The binder covers a patch where strand meets helix on a DUF3107 domain-containing protein from Actinomycetota. The strands offer backbone groups for hydrogen bonding and a scattering of charged side chains, while the neighbouring helices supply hydrophobic surface.

Target sequence: MIEVRIGISQAPKELAIEFGDSTTRDEILKIIEDAMEKSEGVIWLTDRKNTKIGIPVTKVAYVEVTSGTEERRVGFGAL

The starting binder is an antibody Fv: VH: EVQLVQSGAEVKKPGESLKISCKGSGYKFTSYLISWVRQMPGKGLEWMGFINPRNSYTNYAPSFQGQVTISADKSISTAYLQWSSLKASDTAMYYCARIPVIRPYSQFESWGQGTLVTVSS VL: DIQMTQSPSSLSASVGDRVTITCRASQSFSYYLAWYQQKPGKAPKLLIYAASNLQSGVPSRFSGSGSGTDFTLTISSLQPEDFATYYCQQGLFGRYTFGQGTKVEIK

In silico complex, binder last:
């Protein structure tokens, strides 16, 4: 299971998005990278509950892509 | 070849302003955050904050919030660290370093050579 | 913020020795732990990222490991060029914290 955390300009906390088990880290990275290549536009992501989430590229401060299972399962250095 | 080239050493008096620079080359400047890191004489590394040059979003470490200004001019691939009124305690080496905006590992991949700032009467 | 505590603060070792440096985080979630080497008058150099991955161009005698809140940098056979100060670094939620550093000196 893959999780994306996005730092949003002028937002007090990160946006967290969890993906279904069939989604890979490389697939999500490619979607984000392709969208970020445009000077304007929206990153479109679909979470594990099939919710579509749009993040304007001009509002992105940073993007973290993690294997959310590791953090959620242990929280204590399972890596 | 990725390079972060910083402006030269500075000798200043307390109360003076200062703006030092970090110029990136050999990569897509707007794809990376630029962080500033302080190292006081004989001390360890302290993260000060970063800027996203694409949209000028900044994030500061709590102890540096309001103490310095981080800015960037993406048209010349340059980030800046700025003081409005220097103190003797600002004497340190200052490094810039880049981190990918899309950061699966949260590490400082490349560093500038450092800018020594000396503030003394 | 996450506090990173390194130990020892300094050590003396001979060429060929196995050296171990530890880093303890105040909270567990240090998947994004990095190790840096810094020589006097030089910028830090990334050695290890994501706790255990060797950065390109770094000799294989360097390795990283860790679980929970405890992380280790190991130099399997210390070389003359390895005398330096080593820092661990943690990043979470767009905030970064370095350990205090460990100075490795020649005996």
């Amino acid at each position: 299971m893959i999780e994306v955390r996005i730092g949003i300009s002028q937002a007090p906390k990160e946006l967290a998005i969890e993906f279904g088990d069939s989604t890979t880290r490389d697939e999500i990275l490619k979607i984000i990278e392709d969208a970020m290549e445009k000077s304007e536009g929206v990153i479109w992501l679909t979470d594990r509950k099939n919710t579509k989430i749009g993040i304007p590229v001009t509002k992105v401060a940073y993007v973290e892509v993690t294997s959310g299972t590791e953090e959620r399962r242990v929280g204590f250095g399972a890596l | 070849e990725v390079q972060l080239v910083q402006s030269g050493a500075e000798v200043k008096k307390p109360g003076e302003s200062l703006k030092i620079s970090c110029k990136g080359s050999g990569y897509k400047f707007t794809s990376y955050l630029i962080s500033w890191v302080r190292q006081m004489p004989g001390k360890g590394l302290e993260w000060m904050g970063f800027i996203n040059p694409r949209n000028s979003y900044t994030n500061y470490a709590p102890s540096f919030q309001g103490q310095v200004t981080i800015s960037a001019d993406k048209s010349i691939s340059t980030a800046y660290l700025q003081w409005s009124s220097l103190k003797a305690s600002d004497t340190a080496m200052y490094y810039c370093a880049r981190i990918p905006v899309i950061r699966p590992y949260s590490q400082f991949e490349s560093w500038g050579q450092g800018t020594l700032v000396t503030v003394s009467s | 913020d996450i506090q990173m505590t390194q130990s020892p603060s300094s050590l003396s070792a001979s060429v060929g020795d196995r050296v171990t440096i530890t880093c303890r985080a105040s909270q567990s979630f240090s998947y994004y732990l990095a190790w840096y080497q810094q020589k006097p008058g030089k910028a830090p150099k990334l050695l290890i990222y994501a706790a255990s991955n060797l950065q390109s161009g770094v000799p294989s005698r360097f390795s990283g490991s860790g679980s929970g809140t405890d992380f280790t940098l190991t130099i399997s056979s210390l070389q003359p060029e390895d005398f330096a100060t080593y820092y661990c670094q943690q990043g979470l939620f767009g905030r970064y914290t370095f350990g205090q550093g460990t100075k490795v000196e020649i005996k």

Binder residues carry H: or L: for the heavy or light chain, and target residues have no prefix. Numbering is sequential along each chain, not by an antibody convention. All structures and outcomes here come from computation, with interface scores standing in for experiments. Each variant is built on the best design so far, called the reference, and compared with it.

What happens with H:Asn55→Tyr in CDR-H2 and H:Arg103→Tyr in CDR-H3?

Result: The variant is inferior by the score, and the starting design remains the reference. There, H:Asn55 hydrogen-bonds to the backbone of Thr58 and Val60, while H:Arg103 lies against Tyr62, pairs backbones with Val63 and forms a salt bridge with Glu64. With the tyrosines, no reliable binding arrangement is predicted. A large ring may fit poorly at either site, but we cannot tell which.

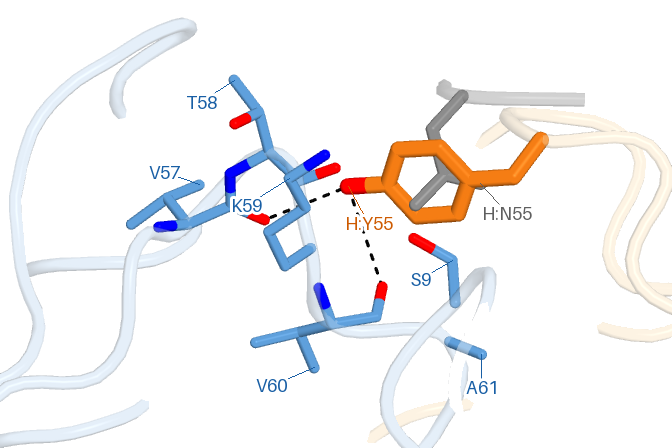
H:Asn55→Tyr near Thr58, Val60 and Ala61, with the old side chain gray, the new one orange and target residues blue. Dashes in these pictures mark polar contacts in a single prediction; only those that persist from model to model count as bonds in the text.

How do L:Leu92→Tyr and L:Phe93→Ser, neighbours in CDR-L3, fare?

Result: This pair is superior by the score and becomes the reference. L:Leu92 only grazes Arg5, whereas the tyrosine rests against it, as aromatic rings often do with arginine. L:Ser93 replaces phenylalanine's nonpolar contact with Glu14 by a hydrogen bond, a more natural match for a carboxylate. Elsewhere, H:Ile102 gains contact with Met36 and H:Ser106 loses its bond to Glu64. Either mutation, or both, could drive the gain.

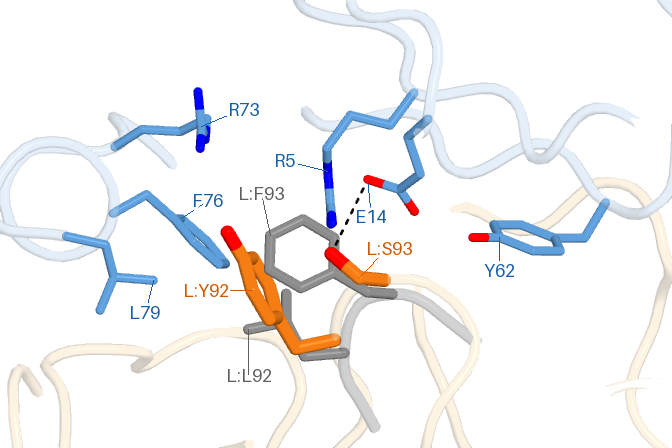
L:Leu92→Tyr and L:Phe93→Ser with Arg5, Glu14 and Tyr62.

What does H:Pro104→Val do in CDR-H3?

Result: By the score, valine is superior, and it is carried forward. The proline in the reference only brushes Arg25 and Val65, while valine settles against the helix residue Arg25. Arginine's long stem offers nonpolar surface, which a branched hydrophobic side chain probably covers better than proline's compact ring.

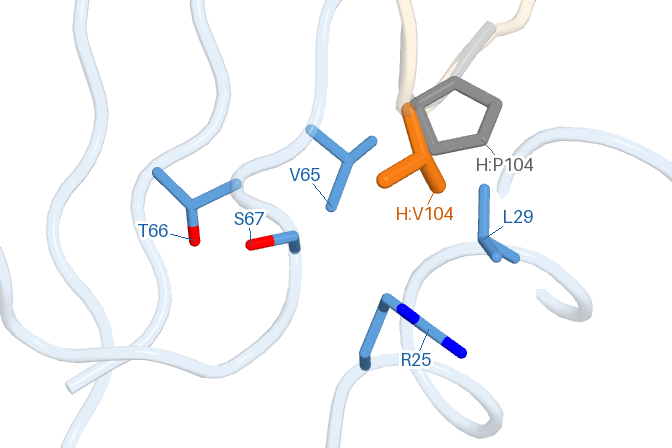
H:Pro104→Val beside Arg25, Leu29 and Val65.

Does L:Phe29→Pro in CDR-L1 make a difference?

Result: The score is about level, so the reference stays. Neither residue keeps a lasting contact with the target. Elsewhere, H:Tyr105 reaches Glu70 and L:Tyr31 reaches Glu70 and Val74, while L:Tyr92 leaves Arg5 and L:Ser93 loses a backbone hydrogen bond to Glu64. These indirect gains and losses may cancel.

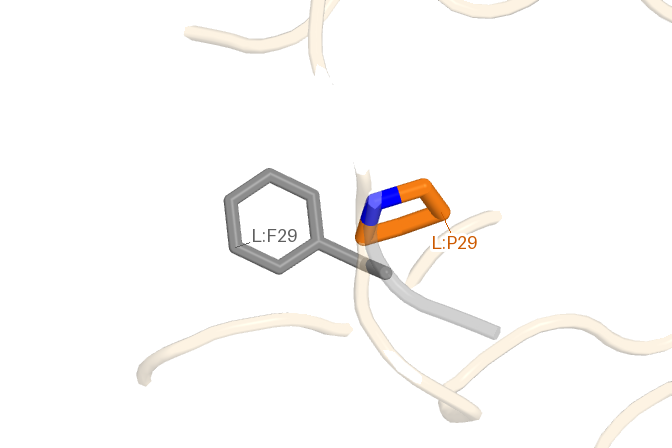
L:Phe29→Pro, with the old binder laid onto the new pose and no target residue near enough to draw.

What about L:Tyr31→Val in CDR-L1 together with L:Tyr96→Pro in CDR-L3?

Result: The combination is inferior by the score and is dropped. L:Tyr31 contacts Ser67 and Glu71, and valine keeps only Glu71. Position 96 has no persistent contact before or after. The binder shifts, however, and although H:Ser106 regains Glu64, L:Ser93 loses its hydrogen bonds to Glu14, Tyr62 and Glu64. Proline may distort CDR-L3, though its effect is not isolated.

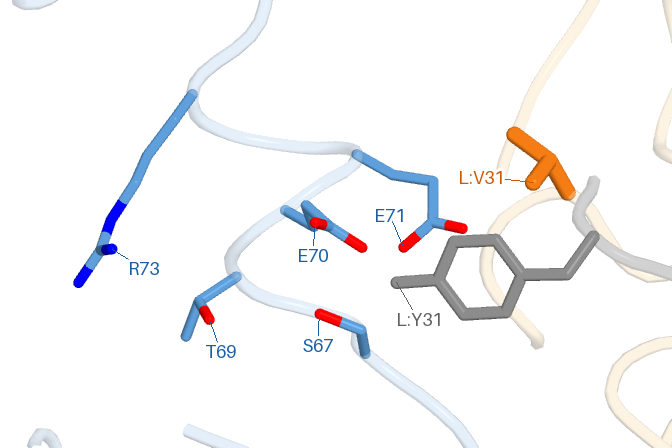
L:Tyr31→Val near Ser67 and Glu71.

What comes of adding a methyl group to CDR-L3 with L:Gly94→Ala?

Result: Alanine proves inferior by the score, and glycine stays. L:Gly94 makes a backbone hydrogen bond to Glu64, whereas alanine leans against Tyr62 instead. The binder moves, L:Tyr92 gains a backbone bond to Arg5, and L:Ser93 again loses its bonds to Glu14, Tyr62 and Glu64. The loop probably needs glycine's small size or conformational freedom to line up these partners.

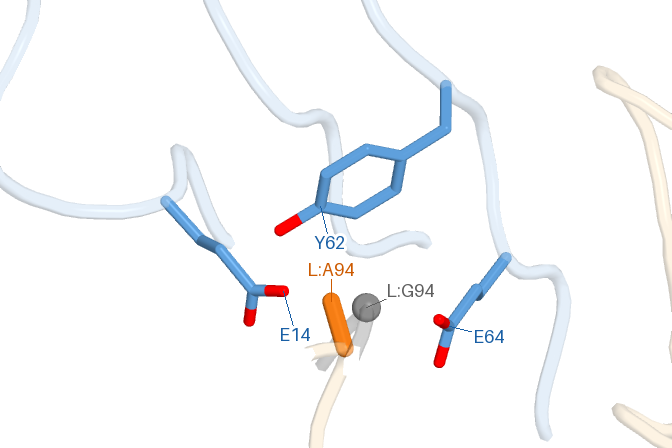
L:Gly94→Ala with Glu14, Tyr62 and Glu64.

How does the heavy chain respond to H:Asn55→Ile and H:Arg103→Ser?

Result: The variant is superior by the score and takes over as the reference. H:Ile55 exchanges asparagine's hydrogen bonds to Thr58 and Val60 for a nonpolar contact with Ala61. H:Ser103 gives up arginine's packing and its Glu64 salt bridge, yet keeps the backbone pairing with Val63 and Val65. The binder repositions, and H:Arg54 loses its bond to the Met36 backbone.

The credit cannot be divided, but the salt bridge is evidently dispensable in this setting. Since tyrosines at these same sites fare worse, more compact side chains may let the loops sit better.

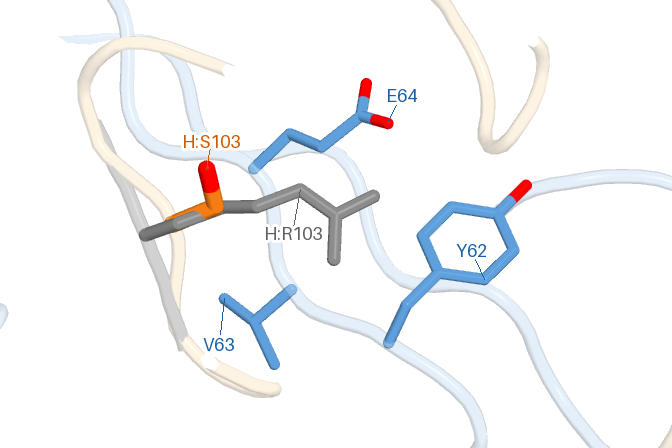
H:Arg103→Ser beside Tyr62, Val63 and Glu64.

What do L:Tyr31→Trp and L:Tyr92→Trp bring to the light chain?

Result: The score hardly changes, and neither is kept. L:Tyr31 has no stable contact in the current reference, while tryptophan reaches Arg72 and Arg73 as the binder shifts. L:Trp92 lies against Arg5 just as tyrosine does. The extra aromatic surface brings no net benefit, which the contacts alone do not explain.

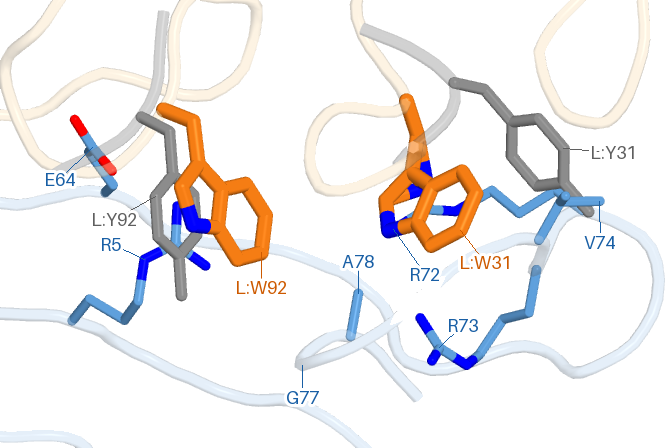
L:Tyr31→Trp and L:Tyr92→Trp with Arg5, Arg72 and Arg73.

What is the effect of H:Leu33→Asp in CDR-H1 with L:Gly94→Glu in CDR-L3?

Result: This variant is far inferior by the score and is discarded. In the reference, H:Leu33 lightly touches Ala61 and Tyr62, and L:Gly94 bonds through its backbone to Glu64. The variant yields no trustworthy model of the complex. Aspartate would put a charge by largely nonpolar surface, and glutamate would add bulk and like charge near Glu64. The latter fits alanine's earlier setback, but both could contribute.

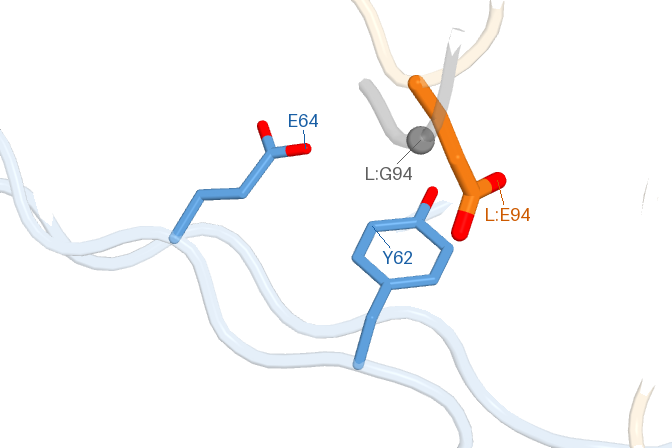
L:Gly94→Glu near Tyr62 and Glu64, with the variant laid onto the earlier design's pose.

Where do H:Asn52→Leu and H:Ile55→Asn leave CDR-H2?

Result: By the score, the pair is far inferior, so the reference holds. H:Asn52 hydrogen-bonds to the backbone of Val60 and Ala61, while leucine can only press against Ala61. H:Asn55 trades its Ala61 contact for the original bonds to Thr58 and Val60. H:Arg54 also regains the Met36 backbone, and H:Val101 meets Met36. Leaving backbone groups without their H:Asn52 partner is a plausible cost, though the reversal at position 55 may matter too.

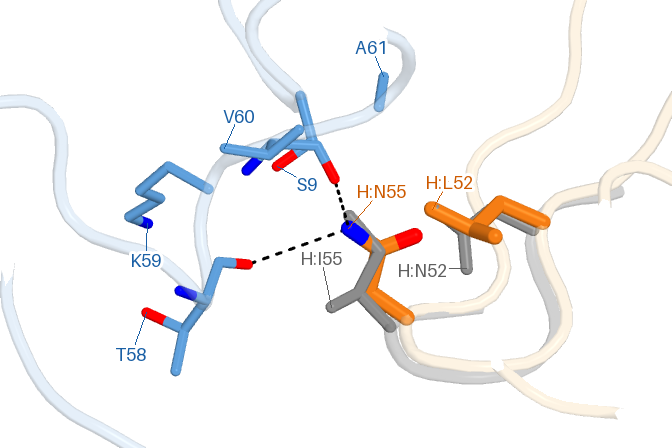
H:Asn52→Leu and H:Ile55→Asn with Thr58, Val60 and Ala61.

How does H:Val104→Ala work out alongside L:Tyr92→Glu?

Result: The design comes out inferior by the score and is set aside. H:Val104 nestles against Arg25 and Leu29 in the reference, whereas alanine makes only a backbone hydrogen bond to Arg25. L:Glu92 replaces the ring's packing against Arg5 with a salt bridge. The new polar contacts apparently do not repay the lost packing, perhaps because water competes for exposed charges.

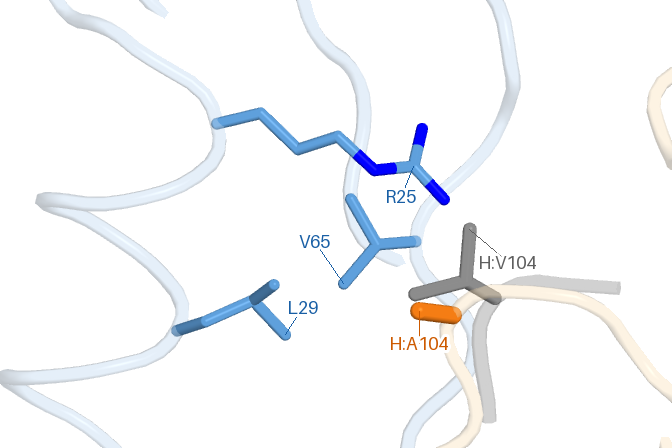
H:Val104→Ala beside Arg25, Leu29 and Val65.

What follows from H:Ser103→Asn and L:Tyr96→Arg?

Result: The two designs are comparable by the score, and the reference is unchanged. H:Asn103 preserves the backbone pairing with Val63 and Val65. L:Arg96 forms a salt bridge with Glu64, which tyrosine only skims, and L:Tyr31 picks up Arg5. Here too, pairing a charge with Glu64 appears to offer little.

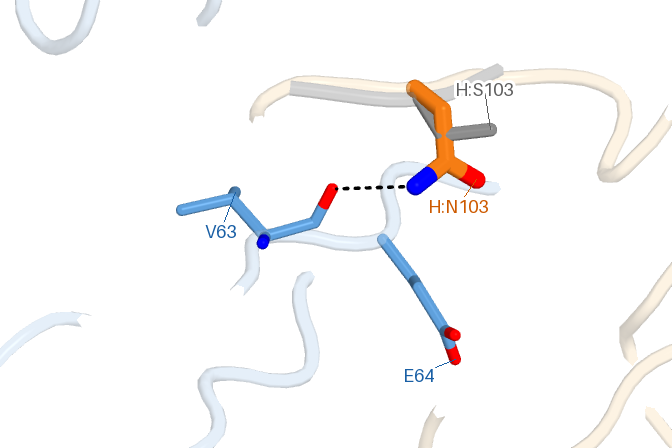
H:Ser103→Asn next to Val63 and Glu64.

Do H:Ile102→Val and L:Tyr92→Ile change the picture?

Result: The variant roughly ties on the score and is not adopted. H:Val102 keeps isoleucine's contacts with Ile32, Glu33 and Val63, so a slightly smaller hydrophobe seems adequate between helix and strand. L:Ile92 lets go of Arg5 and only grazes Glu64, suggesting that the aromatic contact is not essential.

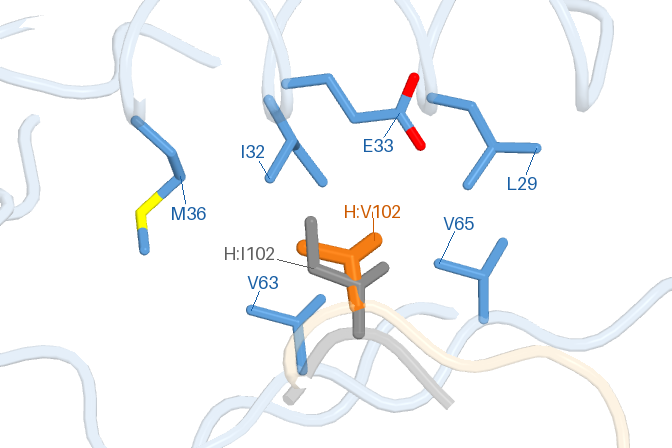
H:Ile102→Val among Ile32, Glu33, Met36 and Val63.

What does H:Ser103→Thr do on its own?

Result: Threonine is neither superior nor inferior by the score, so serine stays. The backbone bonds to Val63 and Val65 persist, and the larger side chain adds contact with Glu64. With serine, asparagine and threonine faring alike, this position probably works mainly through its backbone.

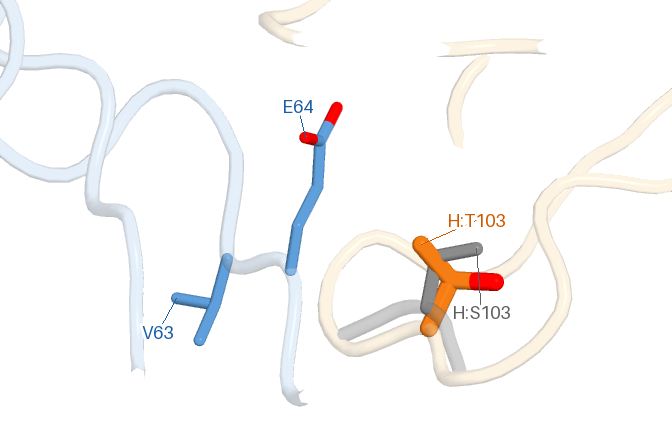
H:Ser103→Thr with Val63 and Glu64.

What happens when L:Tyr32→Ala removes a ring from CDR-L1?

Result: The score stays much the same, as does the reference. L:Tyr32 rests against Thr66, while alanine makes no consistent contact. Although present from the start, this interaction seems to contribute little.

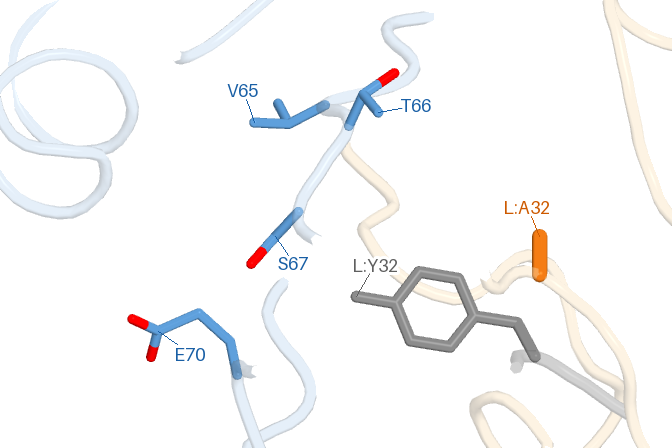
L:Tyr32→Ala near Val65, Thr66 and Ser67.

How do H:Asn52→Arg and L:Tyr32→Phe compare with the reference?

Result: They are far inferior by the score and are left behind. H:Arg52 still bonds to the Val60 backbone, but packs against Ala61 instead of hydrogen-bonding to it. L:Phe32 leaves Thr66 and just brushes Ser67. The binder shifts, and H:Arg54 swaps the backbone of Val57 for that of Met36. Because position 32 tolerates even alanine, suspicion falls on position 52, where arginine is probably too long to copy asparagine's geometry.

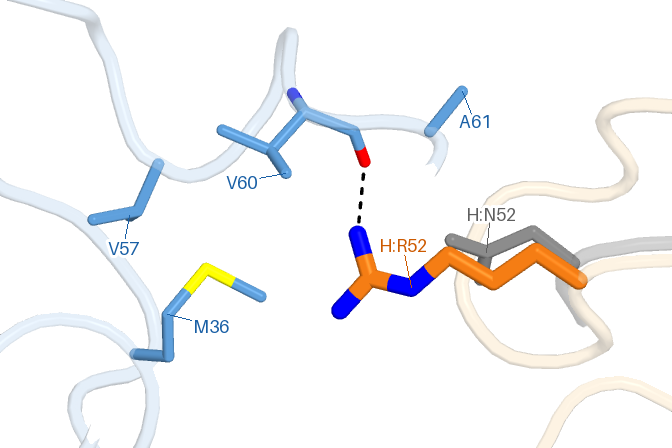
H:Asn52→Arg with Met36, Val57, Val60 and Ala61.

What about H:Leu33→Ile in CDR-H1 with L:Tyr31→Pro in CDR-L1?

Result: The score shows no clear difference, and neither mutation is retained. Leucine's light touch on Ala61 and Tyr62 becomes a light touch on Ala61 alone, keeping the site nonpolar. Position 31 has no regular target contact as either tyrosine or proline, which may explain its tolerance.

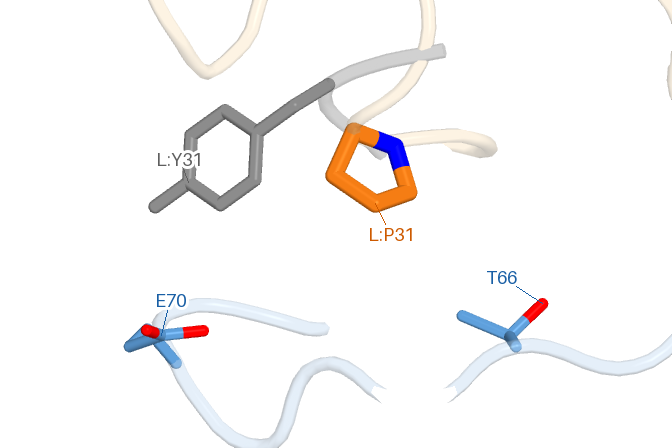
L:Tyr31→Pro with Thr66 and Glu70.

The best design overall carries H:Asn55→Ile, H:Arg103→Ser, H:Pro104→Val, L:Leu92→Tyr and L:Phe93→Ser. It is far superior to the start by the score, and its interface is predicted with confidence.

Final sequence: VH: EVQLVQSGAEVKKPGESLKISCKGSGYKFTSYLISWVRQMPGKGLEWMGFINPRISYTNYAPSFQGQVTISADKSISTAYLQWSSLKASDTAMYYCARIPVISVYSQFESWGQGTLVTVSS VL: DIQMTQSPSSLSASVGDRVTITCRASQSFSYYLAWYQQKPGKAPKLLIYAASNLQSGVPSRFSGSGSGTDFTLTISSLQPEDFATYYCQQGYSGRYTFGQGTKVEIK

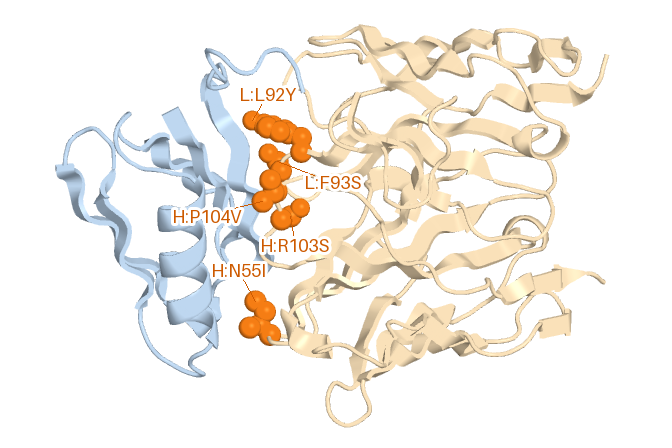
The final complex, with the target pale blue, the binder pale orange and side chains that differ from the start as orange spheres.

For this target, the predictions favor a binder that satisfies the backbone from Val60 to Val65. H:Asn52 supplies a short amide for Val60 and Ala61, while H:Val101 and a small polar residue at H:103 pair with the strand at Val63 and Val65. In the light chain, L:Gly94 and L:Ser93 hold Tyr62 and Glu64 through backbone bonds, with the serine also bonding to Glu14.

Around these bonds, the models favor branched hydrophobes: isoleucine or valine at H:102 against Ile32 and Val63, valine at H:104 against Arg25 and Leu29, and isoleucine at H:55 against Ala61. H:Phe50 and H:Tyr57 cover Tyr62 and Ala61, though neither is varied here. L:92 accepts aromatics or isoleucine, and CDR-L1 is largely forgiving.

The predictions argue against replacing H:Asn52 or giving L:Gly94 a side chain. More tentatively, since the evidence comes from paired mutations, they disfavor tyrosines at H:55 and H:103, a charge at H:33, proline at L:96, and giving up hydrophobic packing while adding a salt bridge.